Mutating a minibinder against tRNA-guanine(15) transglycosylase

The target, tRNA-guanine(15) transglycosylase from the TACK group of archaea, possibly a single domain of it: MEKFVKLQQSLDALFGRGTSKFLPKDLDIELSRKTGRIRTVSHKGKLLCTLRINGSLAISINFAQTLLQSKTFKENCIEVNKDAAPFVMEGRSVFCKHVTWCGKNVKVSSDTPVLFENQVIAVGKAILSSKMISDLNLGVAIKVRDSLKSRKEKIVV

The starting binder, 92 residues long: HSAGDEEQKRRFERLNRRFLRAQARFQRSGERTIPFLRKYKRRFKPILNRMNAVIERVEDPELKDELSAILQPNLIFADKVYEMLDEAKAAQ

Backbone model:
Amino acid sequence: MEKFVKLQQSLDALFGRGTSKFLPKDLDIELSRKTGRIRTVSHKGKLLCTLRINGSLAISINFAQTLLQSKTFKENCIEVNKDAAPFVMEGRSVFCKHVTWCGKNVKVSSDTPVLFENQVIAVGKAILSSKMISDLNLGVAIKVRDSLKSRKEKIVV
Amino acid sequence: HSAGDEEQKRRFERLNRRFLRAQARFQRSGERTIPFLRKYKRRFKPILNRMNAVIERVEDPELKDELSAILQPNLIFADKVYEMLDEAKAAQ
Repeated sequence: MEKFVKLQQSLDALFGRGTSKFLPKDLDIELSRKTGRIRTVSHKGKLLCTLRINGSLAISINFAQTLLQSKTFKENCIEVNKDAAPFVMEGRSVFCKHVTWCGKNVKVSSDTPVLFENQVIAVGKAILSSKMISDLNLGVAIKVRDSLKSRKEKIVV
Repeated sequence: HSAGDEEQKRRFERLNRRFLRAQARFQRSGERTIPFLRKYKRRFKPILNRMNAVIERVEDPELKDELSAILQPNLIFADKVYEMLDEAKAAQ
């Protein structure tokens, strides 16, 4: 259970207190052979997240959807308009002009779910902070890593 | 590229040189006072807006992507100046 508590602490540190409340209890945790640190976390054969070399978490679309039950977690997300949603589902980048709401915790390089009508349609890396996205409304906000329609049997990363 | 797209590309390049010159002046200076940070925030914003307006007028989608890729690091740098200004205001 030491690994479970460490994962809970990492989730709350990265995404806000209370986020880990929605972490399933029955986890399959793969450790790095080199460091002994958590590398991947799965639940009943479905990937939840990967711990990157730099210590950040890459969350899956399904896990992000589960974590949305936390209002604190939602502050790490962005919402897009109806016109952009189909293209983002296909894996295209999110432009600032398409963002209808941006959570205050979105920071450069943060793992950022993309929402449409309260559904996670993609996950990716924030290229700009919430303040820049809101003030300038210019350029790319999120570089999409994975999306609902572009997933083609992706294996645990 | 069309003749119109070549004109937009030249405009973009001129704007990018202006941004990079302002960035270099910012980086050479050690000053990080609120008036200084506010001055550079105000200097960067219209340049970035104009660079984006040029991209929007480009017709060739591959050229749009190329110019957008050049604009993005400038936005990231300006984001750092925004953060510095917010931190300086919070420390007052």

The site comprises target loop residues K107, V108, I127 to S129 and L138 to V140, strand residues S109, K125 and A126, and helical residues K131, M132, D135 and L136. The binder meets it with its second helix (including positions 41 to 53) and third (including 72 to 86). Every structure and outcome here is computed, and no binding was measured.

At the outset, binder N49 only grazes target L136 and L138. Is there any benefit from N49K? Yes, a predicted benefit, and it is kept. K49 rests against L136, probably because lysine's long hydrocarbon stem covers a leucine better than short, polar asparagine can.

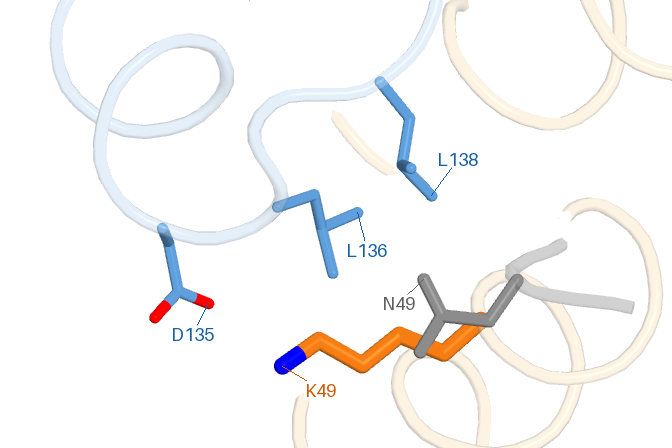
N49K beside target D135, L136 and L138, with the old side chain gray, the new one orange and target residues blue. Here and below, any dashes link polar atoms that lie close in one sampled model; a bond that most other predictions lack is treated as absent in the text.

Binder N52 lies against target L138. Does N52F raise binding? It does in the model, and it is carried forward. The pose shifts: the ring meets target I127, L128 and G139, while binder Q72 leaves V140 and hydrogen-bonds to S109. This largely nonpolar patch seems to suit a ring better than an amide.

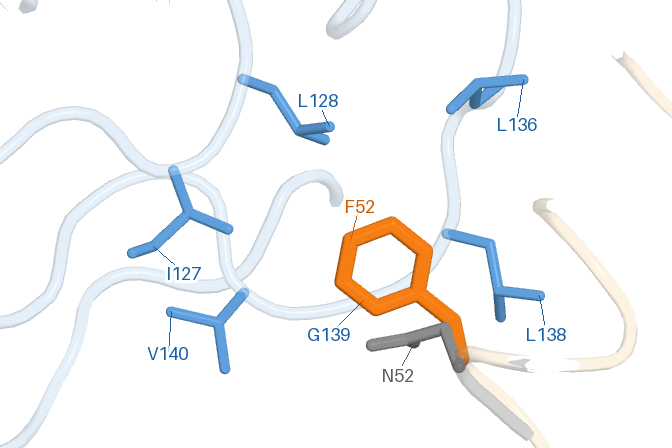
N52F near target I127, L128, L138 and G139, with the old binder laid onto the new pose.

Binder K45 forms a salt bridge with target D135 and touches L136, while K49 lies against L136 and L138. Is the K45F+K49R version a better binder than the best design so far? No, it is predicted to be poorer. R49 hydrogen-bonds to the backbone of D135 and L136 but leaves L138, and F45 touches D135 with no charge to offer. Losing the salt bridge may matter, but neither mutation is tried alone.

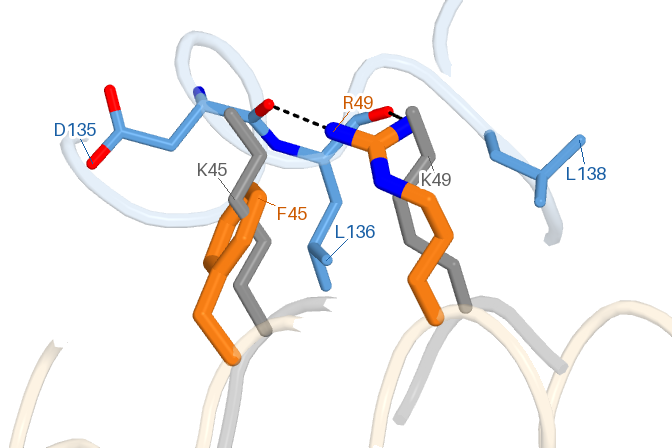
K45F+K49R beside target D135, L136 and L138.

Binder Y82 lies across target K131, M132 and D135, hydrogen-bonding to the last. How does Y82H affect recognition of the target? Predicted recognition suffers badly, and the binder can no longer be placed reliably. Histidine may be too short to both cover this helix and reach D135.

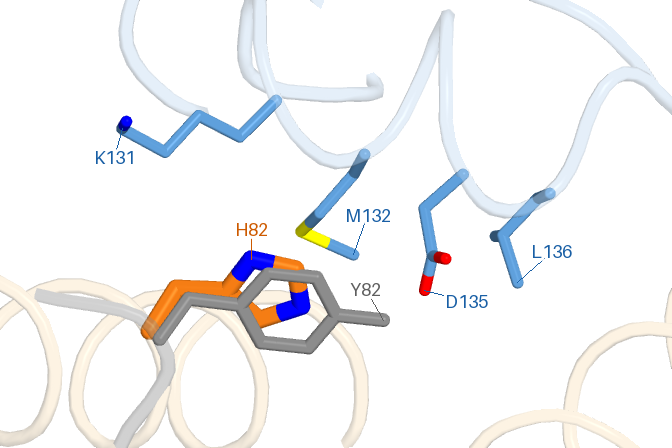
Y82H with target K131, M132, D135 and L136.

Binder D79 sits against target V108 and M132 and hydrogen-bonds to S129. Is anything gained from D79L? No, it is a large predicted liability, leaving the binding mode uncertain. Leucine is similar in size but cannot accept a hydrogen bond, which suggests that S129 needs a polar partner.

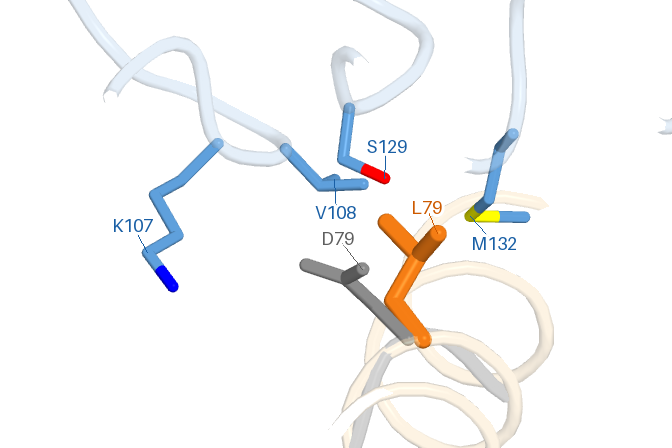
D79L near target K107, V108, S129 and M132, with the variant laid onto the earlier design's pose.

Binder F52 contacts target I127, L128 and G139. Does F52Y raise binding? It doesn't; predicted binding falls sharply. Y52 keeps L128 and G139 but loses I127, and binder Q72 loses a hydrogen bond to target K125. The added hydroxyl may be hard to accommodate here.

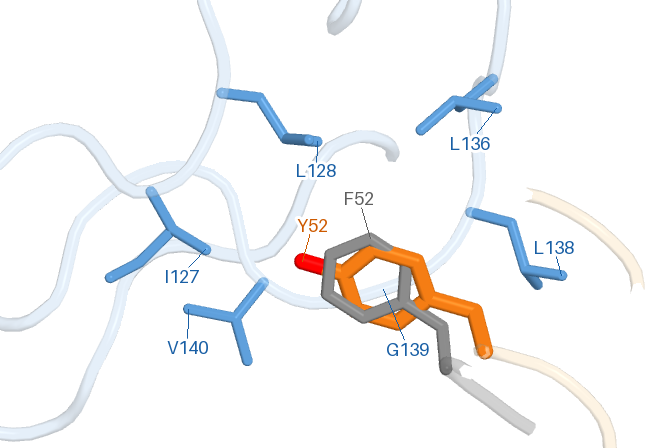
F52Y beside target I127, L128, L138 and G139.

Back at binder D79, the partner of target S129, does D79W make a better binder? No, it is modelled as far poorer. The binder adopts a different pose, with W79 against target K131, M132, D135 and L136 and hydrogen-bonded to D135. Like leucine, tryptophan probably cannot replace aspartate at S129, and its new contacts do not compensate.

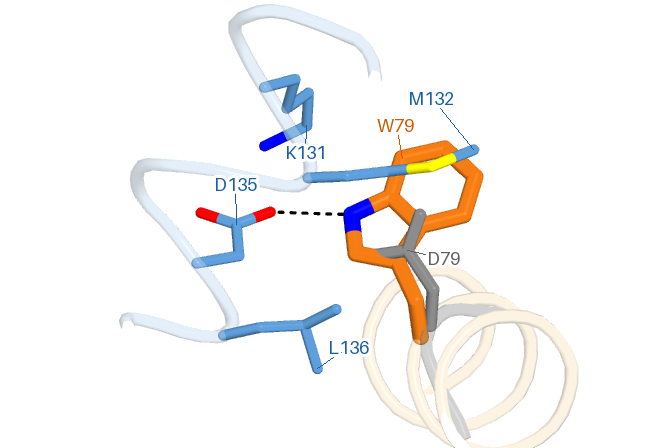
D79W near target K131, M132, D135 and L136, with the old binder laid onto the new pose.

Binder A53 has no consistent contact with the target. What does A53R do to recognition? Predicted recognition improves, and the mutation stays. R53 has no consistent contact at this step either, so the contacts do not explain the gain.

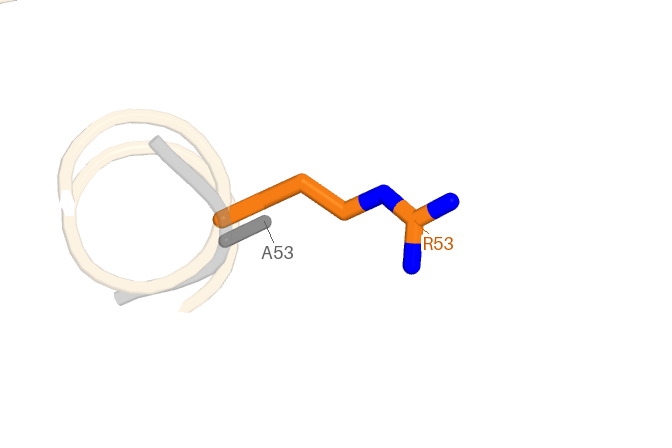
A53R, with no target residue close enough to be drawn.

In the best design so far, binder F52 rests on target L128 and G139. Is there any benefit from F52W? None; it is a serious liability in the prediction. W52 reaches I127, L138, G139 and V140 but gives up L128, so the larger ring likely cannot sit where phenylalanine does.

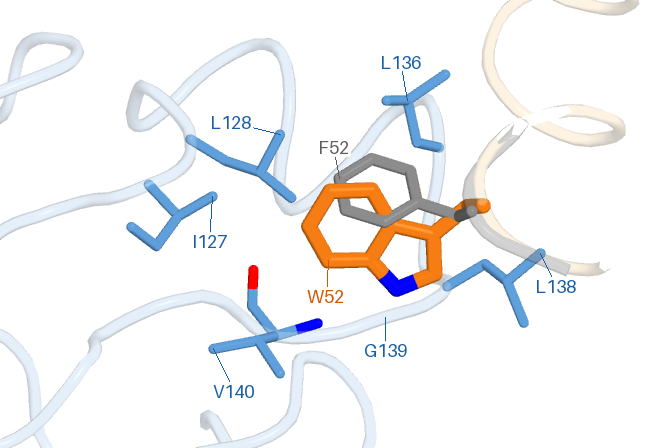
F52W among target I127, L128, L138, G139 and V140.

Binder K41 only brushes target D135. Does K41R raise binding? It doesn't; computed binding is flat, and K41 stays. Arginine also just brushes D135, consistent with two long, positive side chains being interchangeable at this edge.

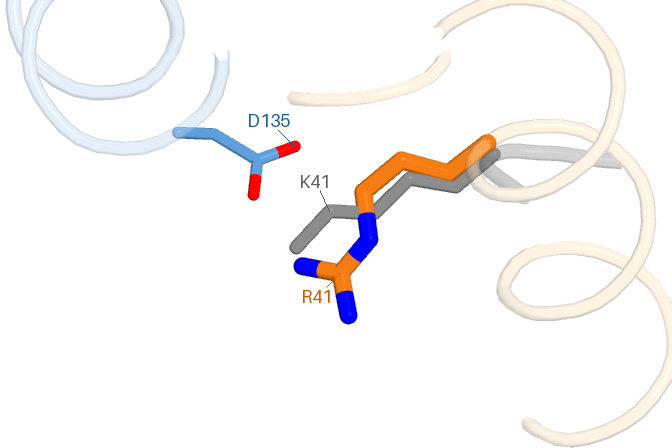
K41R beside target D135.

Binder Q72 hydrogen-bonds to target S109 and K125. Is the Q72F version a better binder? Yes, it is predicted to be, and it becomes the best design so far. F72 lies against V108, S109, K125 and I127. Covering these nonpolar side chains and the lysine's stem apparently outweighs the lost hydrogen bonds.

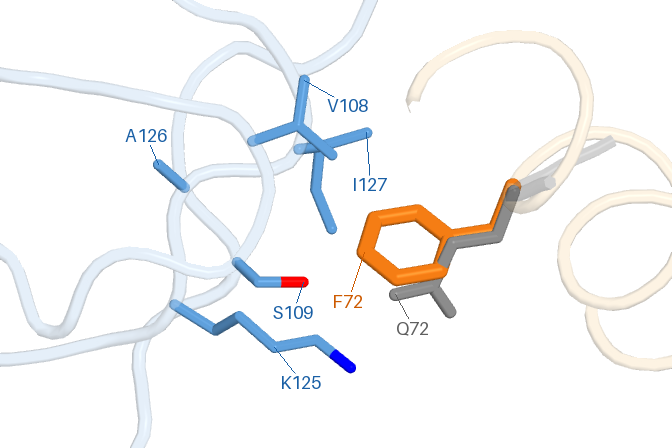
Q72F with target V108, S109, K125, A126 and I127.

Binder D86 touches target K131 and forms a salt bridge with it. How does D86E affect recognition? It looks essentially the same in the model, so D86 remains. The longer E86 still touches K131 but without the salt bridge, hinting that the bridge contributes little.

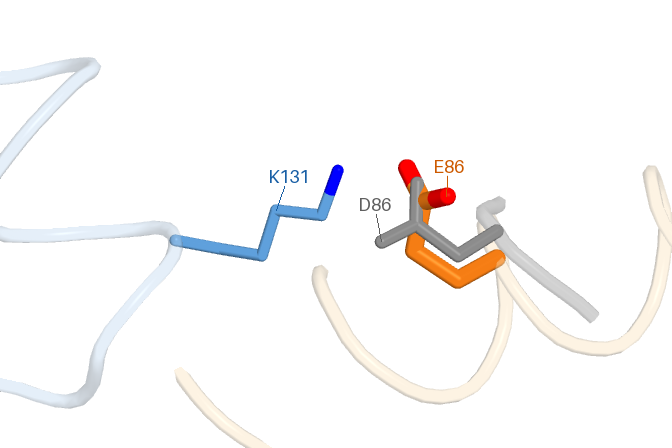
D86E beside target K131.

Is there any benefit from D86Q, which removes the binder's charge opposite target K131? Neither benefit nor harm is predicted, and D86 again remains. Q86 keeps the contact with K131. As with glutamate, the bridge seems dispensable, perhaps because water competes for these charges.

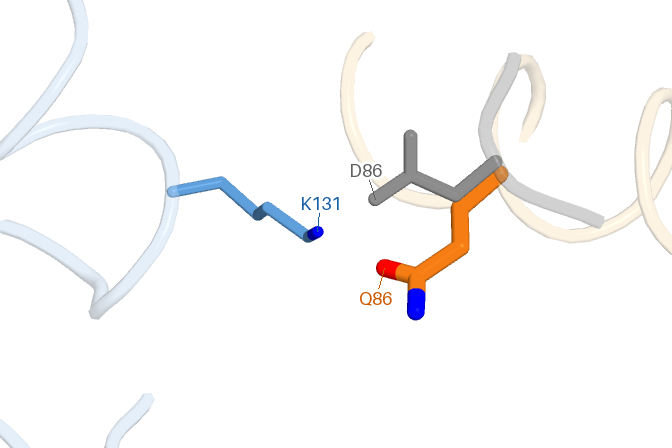
D86Q beside target K131.

With binder K41 skimming target D135 and D86 paired with K131, does K41Y+D86Q raise binding? It doesn't; it lowers predicted binding greatly, and no dependable placement emerges. D86Q alone is neutral, which points to K41Y or to the combination. Since arginine is tolerated at 41, losing the positive charge or adding a ring may be the trouble, though the faint original contact explains little.

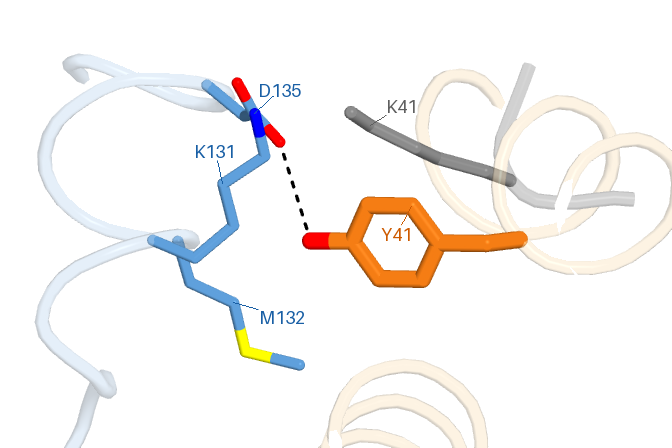
K41Y with target K131, M132 and D135.

Binder F72 covers target V108, S109, K125 and I127. Does F72N give a better binder? No, a poorer one by prediction. N72 offers only a hydrogen bond to S109. As with the original glutamine, an amide seems worth less here than a broad nonpolar face.

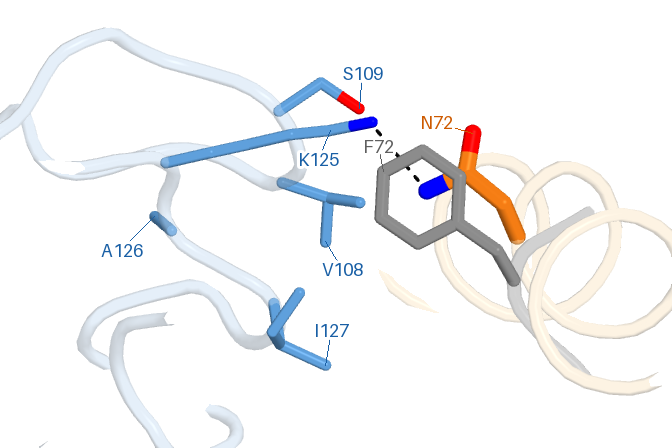
F72N with target V108, S109, K125, A126 and I127.

Binder F52 still rests on target L128 and G139. With R53 and F72 now present, what does F52Y do to recognition? Predicted recognition again suffers severely. Y52 retains both contacts, adds L138 and hydrogen-bonds to the backbone of V140. The contacts do not account for the loss, though burying a hydroxyl may cost more than its bond returns.

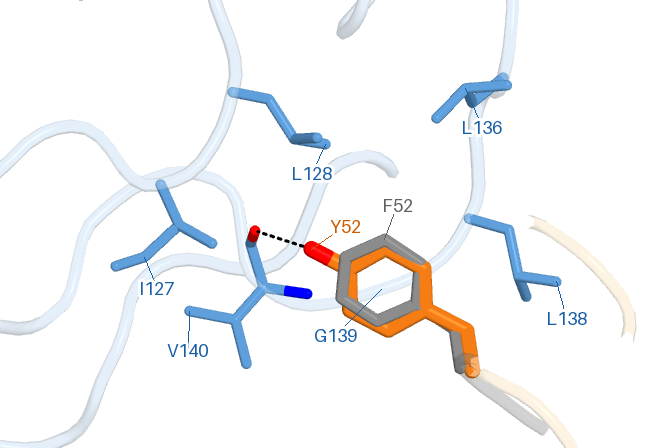
F52Y near target L128, L138, G139 and V140.

Binder P73 has no lasting target contact, and I76 only grazes target V108. Is there any benefit from P73K+I76F? Yes, a predicted benefit, and both are kept. F76 settles against V108 and S109, while K73 makes no regular contact. The ring may fill a gap, and replacing proline may steady the helix, but this step cannot separate the two.

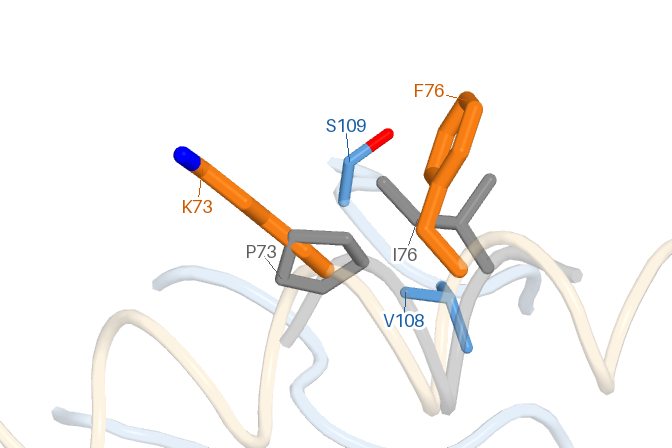
P73K+I76F with target V108 and S109.

Does F52A, which strips away the binder's ring on target L128 and G139, raise binding? It doesn't; modelled binding drops steeply, and F52 stays. A52 has no sustained target contact, presumably being too short to reach the patch.

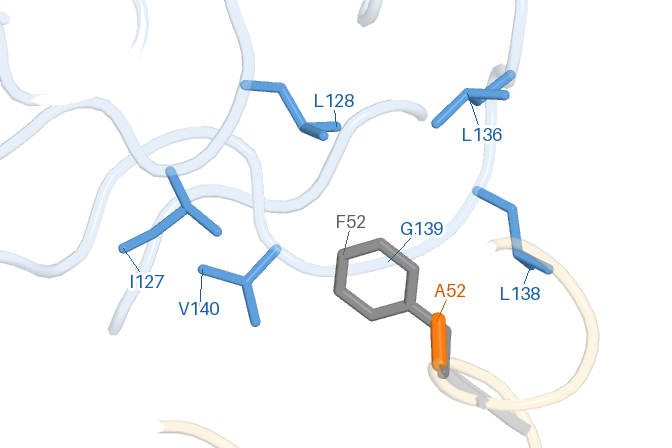
F52A with target I127, L128, L138 and G139.

The best design overall carries N49K+N52F+A53R+Q72F+P73K+I76F: HSAGDEEQKRRFERLNRRFLRAQARFQRSGERTIPFLRKYKRRFKPILKRMFRVIERVEDPELKDELSAILFKNLFFADKVYEMLDEAKAAQ

It is predicted to bind far better than the start, with a confidently modelled interface. In this complex binder R53 does touch target L138, L75 lies against L128 and M132, and E83 forms a salt bridge with K107.

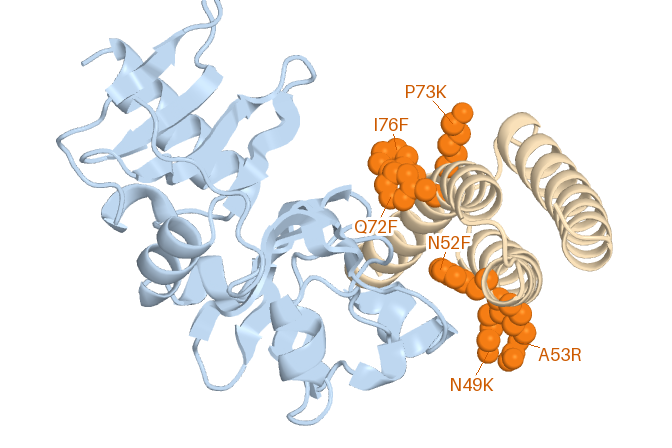
The whole final complex, with the target pale blue, the binder pale orange and side chains that differ from the start as orange spheres.

The predictions favor a binder that covers this target's nonpolar patches while keeping a few polar partners. Binder position 52, over target L128 and G139, wants phenylalanine specifically: asparagine, alanine, tyrosine and tryptophan all fare worse. Position 72 prefers phenylalanine to an amide against V108, S109, K125 and I127. F76 alongside it is favored together with K73. Lysine suits 49, over L136 and L138, and arginine suits 53 for reasons that remain unclear.

Among the polar partners, the predictions favor keeping binder D79 at target S129 and Y82 across K131, M132 and D135, and, less certainly, K45 at D135. Position 86 tolerates aspartate, glutamate or glutamine, and 41 lysine or arginine. They disfavor leucine or tryptophan at 79, histidine at 82, and the pairs K45F+K49R and K41Y+D86Q.